The target was a winged helix family transcriptional regulator from Erysipelotrichaceae, possibly shown here as a single domain.

Target sequence: MMTNYPSKSRYVALEGAIVYDSQTQTIRTPKTIVALTPSERRIVRRLVENQGEVVSREQLMLDLWNTSEYIGEGTLTTHISRLRRKLKRQIGCGLIQTVKGKGYKLPKR

Starting binder sequence: SYAEEEARARRKYERILRRMAGWSAAEKLEPLQDMPIRRGAGAFTSAQINVLFGFIDQLKAEVRREQQ

The predicted pose of the binder on its target:
Amino acid sequence: MMTNYPSKSRYVALEGAIVYDSQTQTIRTPKTIVALTPSERRIVRRLVENQGEVVSREQLMLDLWNTSEYIGEGTLTTHISRLRRKLKRQIGCGLIQTVKGKGYKLPKR
Amino acid sequence: SYAEEEARARRKYERILRRMAGWSAAEKLEPLQDMPIRRGAGAFTSAQINVLFGFIDQLKAEVRREQQ
């Protein structure tokens, strides 16, 4: 075999022409860059790493606050809702799906 | 394979850029940024999107150097 696949691409294709840029930890279209807060970066990184799969609420709470018991579940819901709204405003697509009773995911492109 | 798709996409965008050889980096940016709009984003594979963003970032870096 003369070539190997890269283990990780810089740009992860999401929906349409939207990508996650793993080098800058931003979500982008060809013309727009959405800057992410530290909390938003933790959420997006976990979801992108598991694209197509459900990420549990507990895992996201651990990523955000290093405990699933420190911050109530309503606080995570607020962070996800705010992030989804920000994405819809800036790039026209909220990206993140709620999987009722289980958690959240980014669908595969 | 993804590597083959990536190589084909790179050759495609290189050919497009050669047609604009006399253009400034800033002038080359708009056609590339508009391509998913003009052709429809669904017509692009993930490899083609990845390579496109690589060329967009390369041109953006050139624009920044020209402005300094």

All structures and binding effects described here were computed from models, and none has been tested by experiment.

Step 1 was the substitution Pro36→Phe in helix 2 of the binder. It was predicted to boost binding by a large margin. In the starting design, Pro36 packed against Ala17 and Pro30 of the target. Phe36 kept both contacts and added Val19, while the binder settled into a somewhat different pose. Neighboring Ile37 gained packing against Ala17, Pro30 and Lys31, whereas Asp34 lost its salt bridge with Lys31 and Ala41 lost its contacts with Gly16 and Arg109. A likely reason for the gain is that the larger, aromatic side chain covered more of this nonpolar patch. Phe36 was carried forward in the working design.

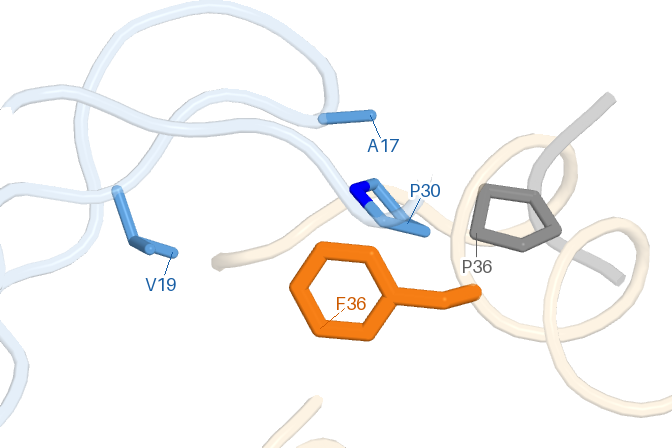
Close-up of Pro36→Phe, with the old side chain in gray, the new one in orange and target residues Ala17, Val19 and Pro30 in blue. Throughout, dashed lines are the polar contacts of just the one model drawn; the text counts only contacts that most of the models share.

Step 2 was Tyr2→Phe, near the start of helix 1. The substitution was predicted to be tolerated, with affinity essentially unchanged. Tyr2 had made no lasting contact with the target, and Phe2 did little more than graze Tyr5, Lys8 and Ser9. Removing the hydroxyl group probably mattered little because that group had no partner on the target to lose. The working design kept Tyr2.

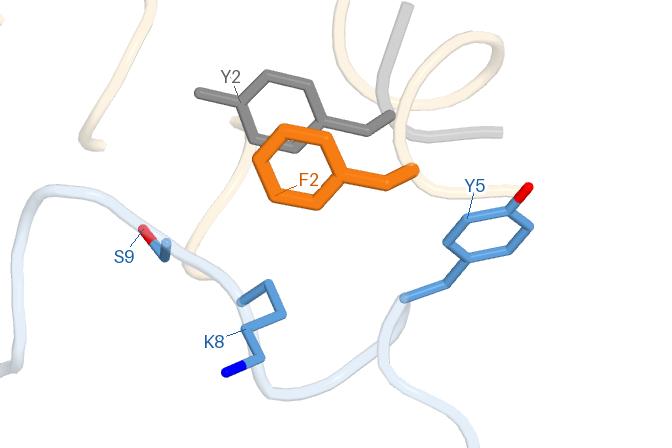
Close-up of Tyr2→Phe, with target residues Tyr5, Lys8 and Ser9.

In step 3, Asp57→Glu was introduced in helix 3. Predicted affinity was lower. Asp57 formed a salt bridge with Arg28 of the target, and Glu57 formed one too, so the listed contacts do not account for the loss. The two side chains carry the same charge but differ in length, and the longer one may simply have fitted less well. Asp57 stayed in the working design.

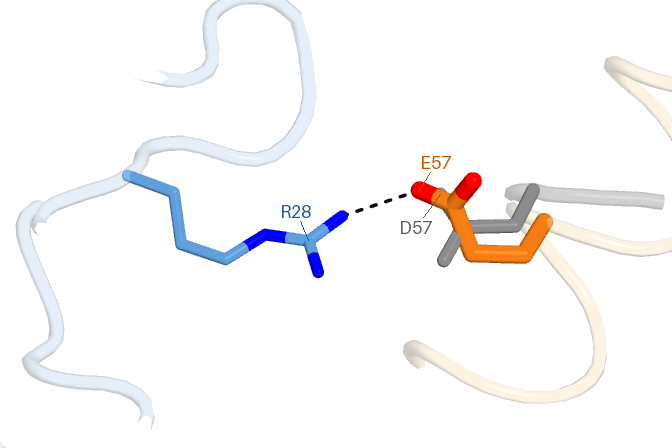
Close-up of Asp57→Glu, with target residue Arg28.

Step 4 placed a large aromatic residue at the beginning of helix 3, through Ser46→Tyr. This was computed to be unfavorable. Ser46 had hydrogen-bonded to Ser9 and to the backbone of Tyr11. Tyr46 gave up both bonds and packed instead against Tyr5, Tyr11, Val12 and Ala13, while Ile49 of the binder lost its contact with Val19. The new packing evidently did not compensate in the model, perhaps because a small polar side chain suited this spot better than a bulky one. Ser46 was retained.

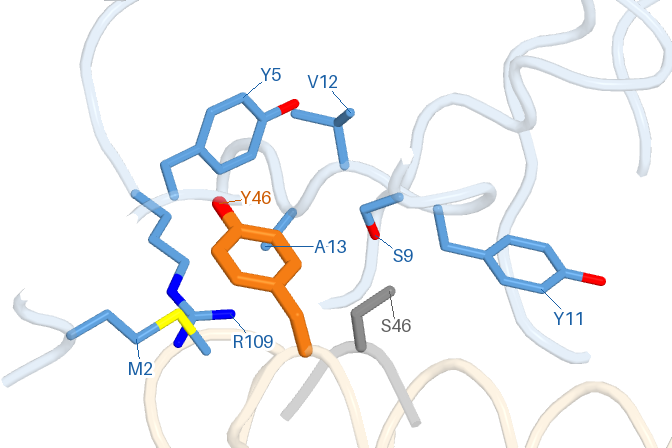
Close-up of Ser46→Tyr, with target residues Met2, Tyr5, Ser9, Tyr11, Val12, Ala13 and Arg109.

Step 5 was Phe53→Met, in the middle of helix 3. It was predicted to be severely damaging. Phe53 packed against five target residues: Tyr11, Val19, Arg28, Thr29 and Pro30. With Met53, the modeling gave no arrangement reliable enough for contacts to be read. Methionine is also nonpolar, so the loss suggests that greasiness alone was not sufficient here and that the aromatic ring mattered. The working design kept Phe53.

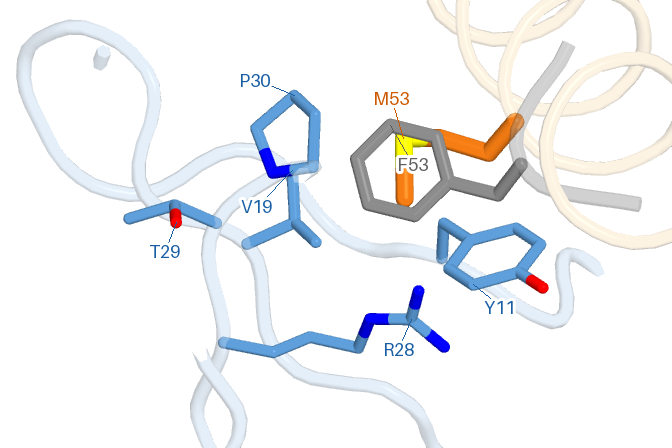
Close-up of Phe53→Met, with target residues Tyr11, Val19, Arg28, Thr29 and Pro30.

Step 6 combined Tyr2→Arg/Lys12→Ala/Ile16→Leu/Gln48→Glu, three substitutions in helix 1 and one in helix 3. Together they were predicted to be neutral. None of the four original side chains held a lasting contact with the target. Of the replacements, only Arg2 acquired one, a hydrogen bond to Ser7, and it brought no predicted gain. The result fits the position of these residues away from the main contacts, although opposing small effects within the group cannot be excluded. None of the four was carried forward.

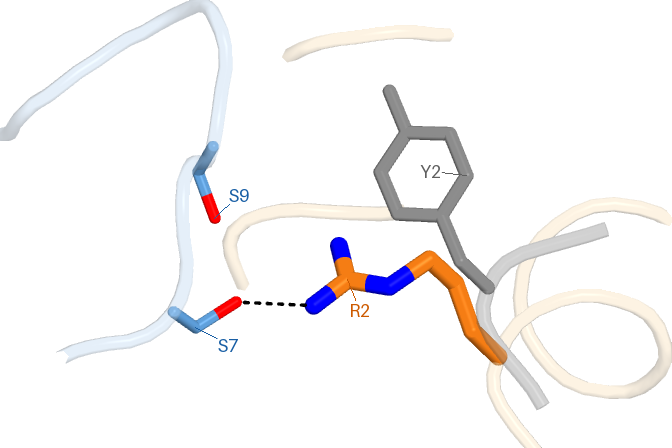
Close-up of Tyr2→Arg, with target residues Ser7 and Ser9.

Step 7 was Ile37→Val, next to Phe36 in helix 2. The substitution was predicted to diminish binding. Ile37 had packed against Ala17, Pro30 and Lys31; Val37 still reached the first two but no longer touched Lys31. Valine is smaller by one methylene group, and this lost reach is a plausible reason for the lower prediction. Ile37 remained in place.

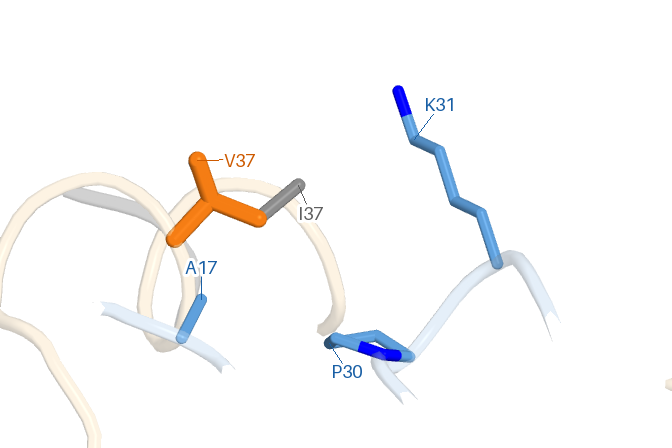
Close-up of Ile37→Val, with target residues Ala17, Pro30 and Lys31.

Step 8 returned to position 57 with Asp57→Ala. A predicted loss followed. The salt bridge between Asp57 and Arg28 disappeared, since alanine carries no charge, and Ala57 made no lasting contact of its own. Ile49 also lost its packing against Val19. The loss of a negative charge facing an arginine probably contributed. Asp57 was kept, having now been favored over both glutamate and alanine in single substitutions.

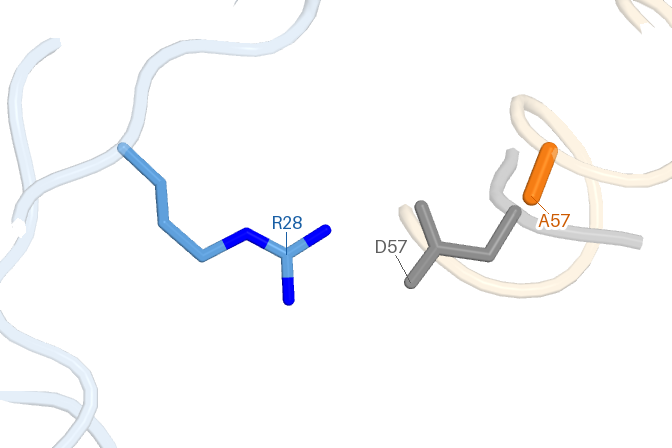
Close-up of Asp57→Ala, with target residue Arg28.

Step 9 altered four helix 3 residues together: Phe53→Met/Ile56→Asn/Asp57→Glu/Lys60→Glu. The combination was computed to be highly unfavorable. Before the change, Phe53 packed against its five target residues, Ile56 lightly touched Pro30, Asp57 bridged to Arg28, and Lys60 hydrogen-bonded to the backbone of Pro30 despite lying near the like-charged Arg28. No dependable placement of the variant was obtained, so its new contacts are unknown. Phe53→Met had been just as damaging by itself and may account for much of the loss, but the shares of Asn56 and Glu60 cannot be separated. The working design was unchanged.

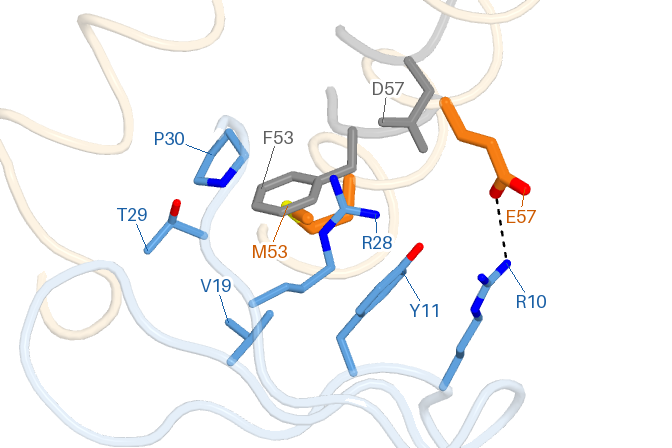
Close-up of Phe53→Met and Asp57→Glu, with target residues Arg10, Tyr11, Val19, Arg28, Thr29 and Pro30.

Step 10 was Gly40→Ala, in the loop between helices 2 and 3. Predicted affinity was far lower. Gly40 had only a slight contact with Gly16, and Ala40 had none, but the effects spread well beyond this residue. Phe36 lost Val19, Ile37 lost Ala17, and Ala41 lost Ala13. New contacts appeared as well, including a salt bridge from Asp34 to Lys31 and a hydrogen bond from Tyr2 to Ser9, without rescuing the prediction. Glycine allows backbone shapes that other residues resist, so the loop may have depended on that freedom. Gly40 was retained.

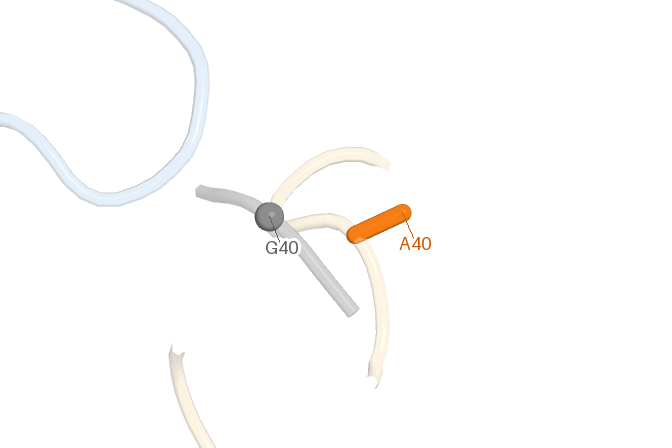
Close-up of Gly40→Ala, with the old binder laid onto the new pose and no target residue close enough to be drawn.

Step 11 changed the next loop residue, Ala41→Val. It was predicted to be tolerated, with no clear change in either direction. Ala41 packed against Ala13 and shared a backbone-to-backbone hydrogen bond with Gly16. Val41 preserved both and added packing against Glu15, Gly16 and Ala17, plus a hydrogen bond from its backbone to Arg109. Elsewhere, Glu30 and Asp34 gained salt bridges with Lys31, but Ile49 lost its packing against Tyr11 and Val19. The losses at Ile49 may have offset the gains. The working design kept Ala41.

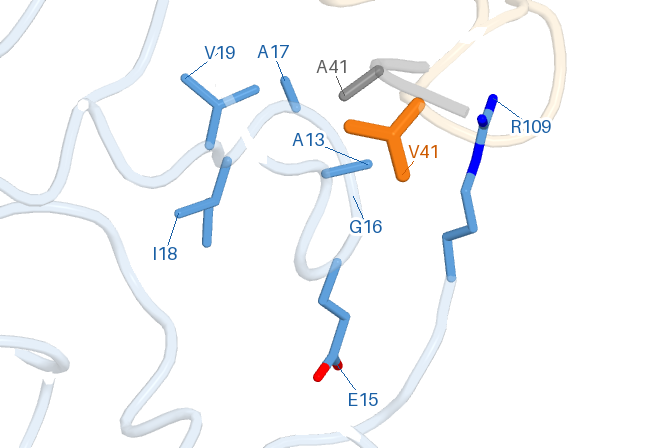
Close-up of Ala41→Val, with target residues Ala13, Glu15, Gly16, Ala17, Ile18, Val19 and Arg109.

Step 12 joined Gln33→Glu/Ala41→Arg/Ser46→Asp/Lys60→Glu, spanning helix 2, the loop and helix 3. The set was predicted to be strongly damaging. Gln33 had packed against Pro30 and Lys31 and hydrogen-bonded to the backbone of Pro30; Ala41 and Ser46 held the contacts already described, and Lys60 also bonded to the Pro30 backbone. The variant could not be placed reliably against the target. One possible contributor is the large, positively charged Arg41 in a spot occupied by a small residue near Arg109, but the four effects were not isolated. None of these substitutions was kept.

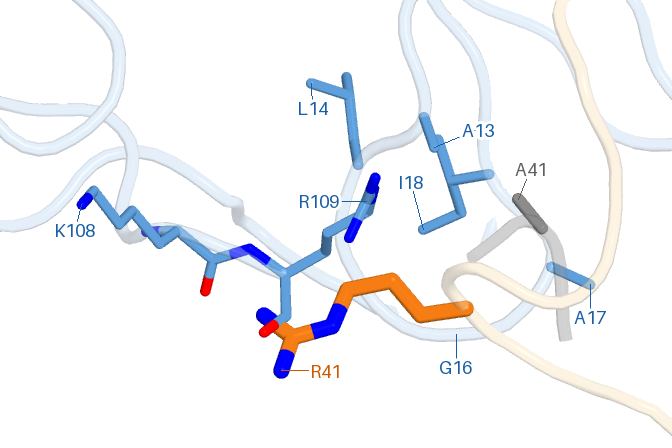
Close-up of Ala41→Arg, with the variant laid onto the earlier design's pose and target residues Ala13, Leu14, Gly16, Ala17, Ile18, Lys108 and Arg109.

Step 13 was Phe53→Ala. The prediction was a large loss. Phe53 again gave up a contact surface shared with Tyr11, Val19, Arg28, Thr29 and Pro30, and the model offered no trustworthy pose for the variant. Alanine is nonpolar but far too small to fill the space of a phenyl ring, which probably explains the result. Phe53 stayed.

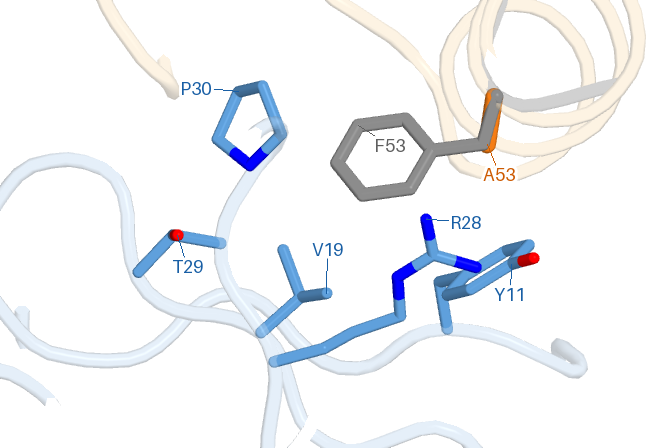
Close-up of Phe53→Ala, with the variant laid onto the earlier design's pose and target residues Tyr11, Val19, Arg28, Thr29 and Pro30.

Step 14 brought together Tyr2→Phe/Pro31→Ala/Asn50→Gln/Arg64→Lys. The combination was predicted to be advantageous, by a clear margin. Only position 50 had a firm contact before or after: Asn50 packed against Tyr11, and so did Gln50. Phe2 lightly touched Ser9, while positions 31 and 64 made no lasting contact in either version. The contacts therefore do not explain the gain. Tyr2→Phe had been neutral alone in the earlier background, but the contributions of the other three remain unresolved. All four substitutions entered the working design.

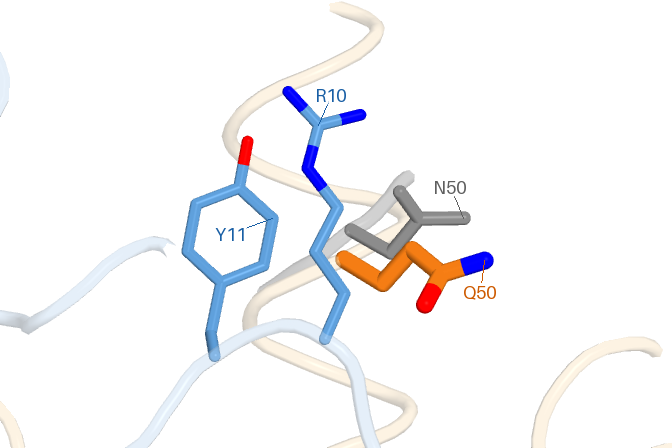
Close-up of Asn50→Gln, with target residues Arg10 and Tyr11.

Step 15 combined Phe36→Tyr/Gly42→Glu/Ser46→Thr/Phe53→Leu. These were computed to be very unfavorable together. Phe36 had packed against Ala17, Val19 and Pro30, Gly42 had lightly touched Ala13, Gly16 and Arg109, Ser46 had hydrogen-bonded to Ser9, and Phe53 had held its usual five partners. No reliable pose emerged for the variant. The loss of the aromatic ring at position 53 is a reasonable suspect, given the methionine and alanine results, but the other three changes were not examined separately. The working design remained as it was.

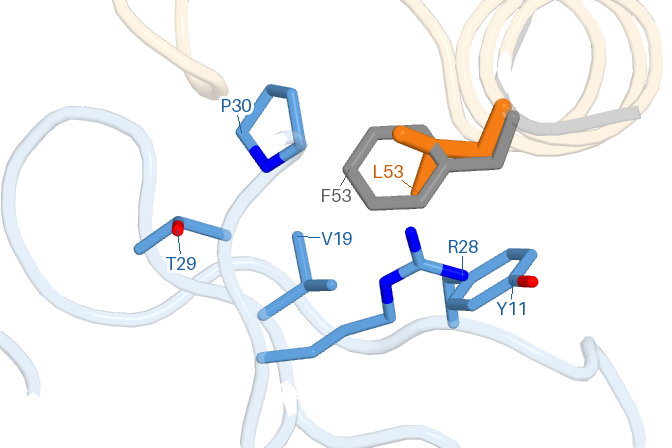
Close-up of Phe53→Leu, with target residues Tyr11, Val19, Arg28, Thr29 and Pro30.

Step 16 was Glu30→Lys, in helix 2, reversing the charge of the side chain. The substitution was predicted to be advantageous. Neither Glu30 nor Lys30 made a lasting contact with the target, so the interface offers no direct explanation for the improvement. Because this was a single change, the predicted gain does belong to it, even though its origin is unclear. Lys30 was carried forward.

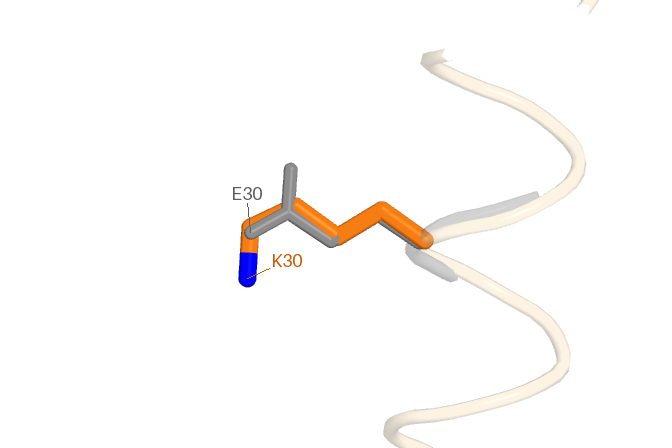
Close-up of Glu30→Lys, with no target residue close enough to be drawn.

Step 17 was Phe2→Tyr/Ala41→Gly/Ile49→Val/Lys60→Ala. Predicted affinity was lower. Residue 2 barely met Ser9 in either form. Gly41 kept the backbone hydrogen bond with Gly16 but lost the packing of Ala41 against Ala13 and Ala17. Val49 had only weak contacts where Ile49 had packed against Tyr11 and Val19, and Ala60 could not replace the hydrogen bond from Lys60 to the Pro30 backbone. Gln50 gained contacts with Ser9 and Arg10, and Asp34 a salt bridge with Lys31. Smaller nonpolar side chains at 41 and 49 may have weakened the packing, though no single change can be held responsible. All four were left out.

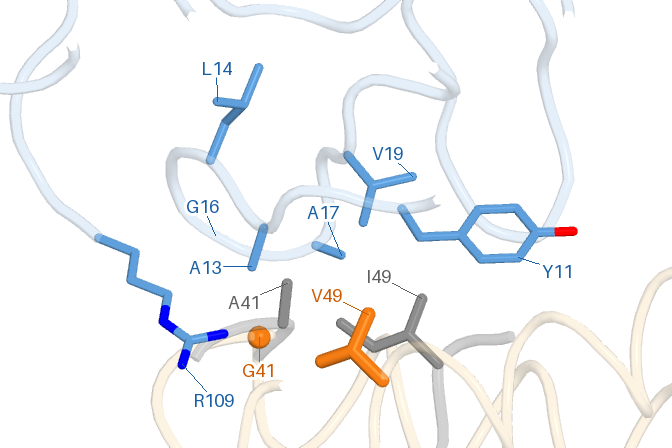
Close-up of Ala41→Gly and Ile49→Val, with target residues Tyr11, Ala13, Leu14, Gly16, Ala17, Val19 and Arg109.

Step 18 was Phe36→Met. It was predicted to diminish binding greatly. Met36 still packed against Ala17 and Pro30 but lost Val19, and the pose shifted. Ile37 lost Ala17, and Ala41 lost both its packing against Ala13 and its backbone bond with Gly16. Asp34 regained a salt bridge with Lys31, while Lys30 came close to that same like-charged lysine. Methionine is nonpolar and flexible, so the result suggests that the flat aromatic ring was what suited this patch. Phe36 was retained.

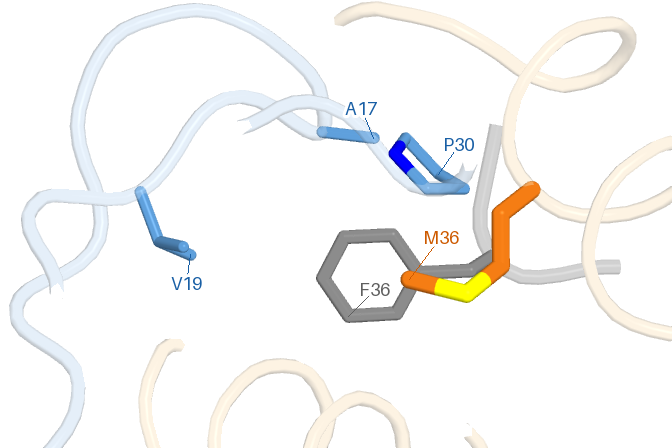
Close-up of Phe36→Met, with target residues Ala17, Val19 and Pro30.

The working design after step 16 was thus the best overall, with predicted affinity far higher than that of the starting design. It carried Pro36→Phe, Tyr2→Phe, Pro31→Ala, Asn50→Gln, Arg64→Lys and Glu30→Lys.

Final binder sequence: SFAEEEARARRKYERILRRMAGWSAAEKLKALQDMFIRRGAGAFTSAQIQVLFGFIDQLKAEVKREQQ

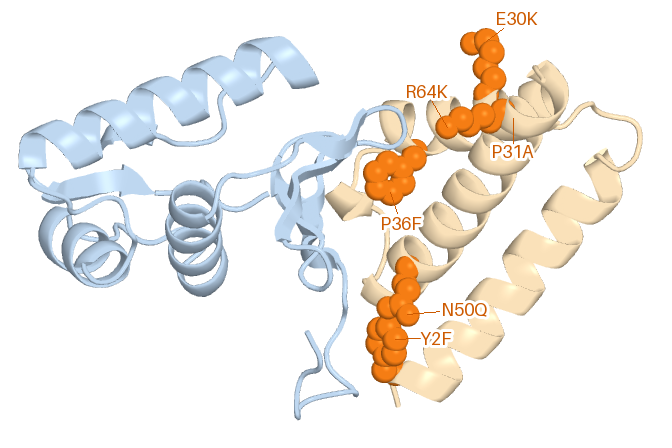
The whole final complex, with the target in pale blue, the binder in pale orange and the side chains that differ from the start as orange spheres.

Taken together, the predictions favored a binder that presented two aromatic side chains to the nonpolar surface of this target. Phe53 met Tyr11, Val19, Arg28, Thr29 and Pro30, and neither methionine nor alanine could stand in for it. Phe36 covered Ala17, Val19 and Pro30, and both proline and methionine were much poorer there. Beside it, position 37 favored the full size of isoleucine over valine. Ile49 packed against Tyr11 and Val19, but its replacement by valine was seen only among other changes.

Polar and charged groups had narrower roles. Position 57 favored aspartate facing Arg28; removing the charge or lengthening the side chain lowered the prediction. Position 46 favored a small hydrogen-bonding serine over tyrosine, while threonine and aspartate there were never judged alone. Gln33 and Lys60 both bonded to the backbone of Pro30, which supports keeping them, but their replacements appeared only in combinations. In the loop, Gly40 was best left as glycine, and position 41 accepted alanine or valine about equally.

Away from the main contacts, position 2 was permissive, and lysine was favored over glutamate at position 30 for reasons the contacts do not reveal. The gain from the group containing Gln50 should be credited to the group. For this target, the predictions advise against trimming or replacing the aromatic residues at 36 and 53, losing the negative charge at 57, placing a bulky ring at 46, or stiffening the loop at 40.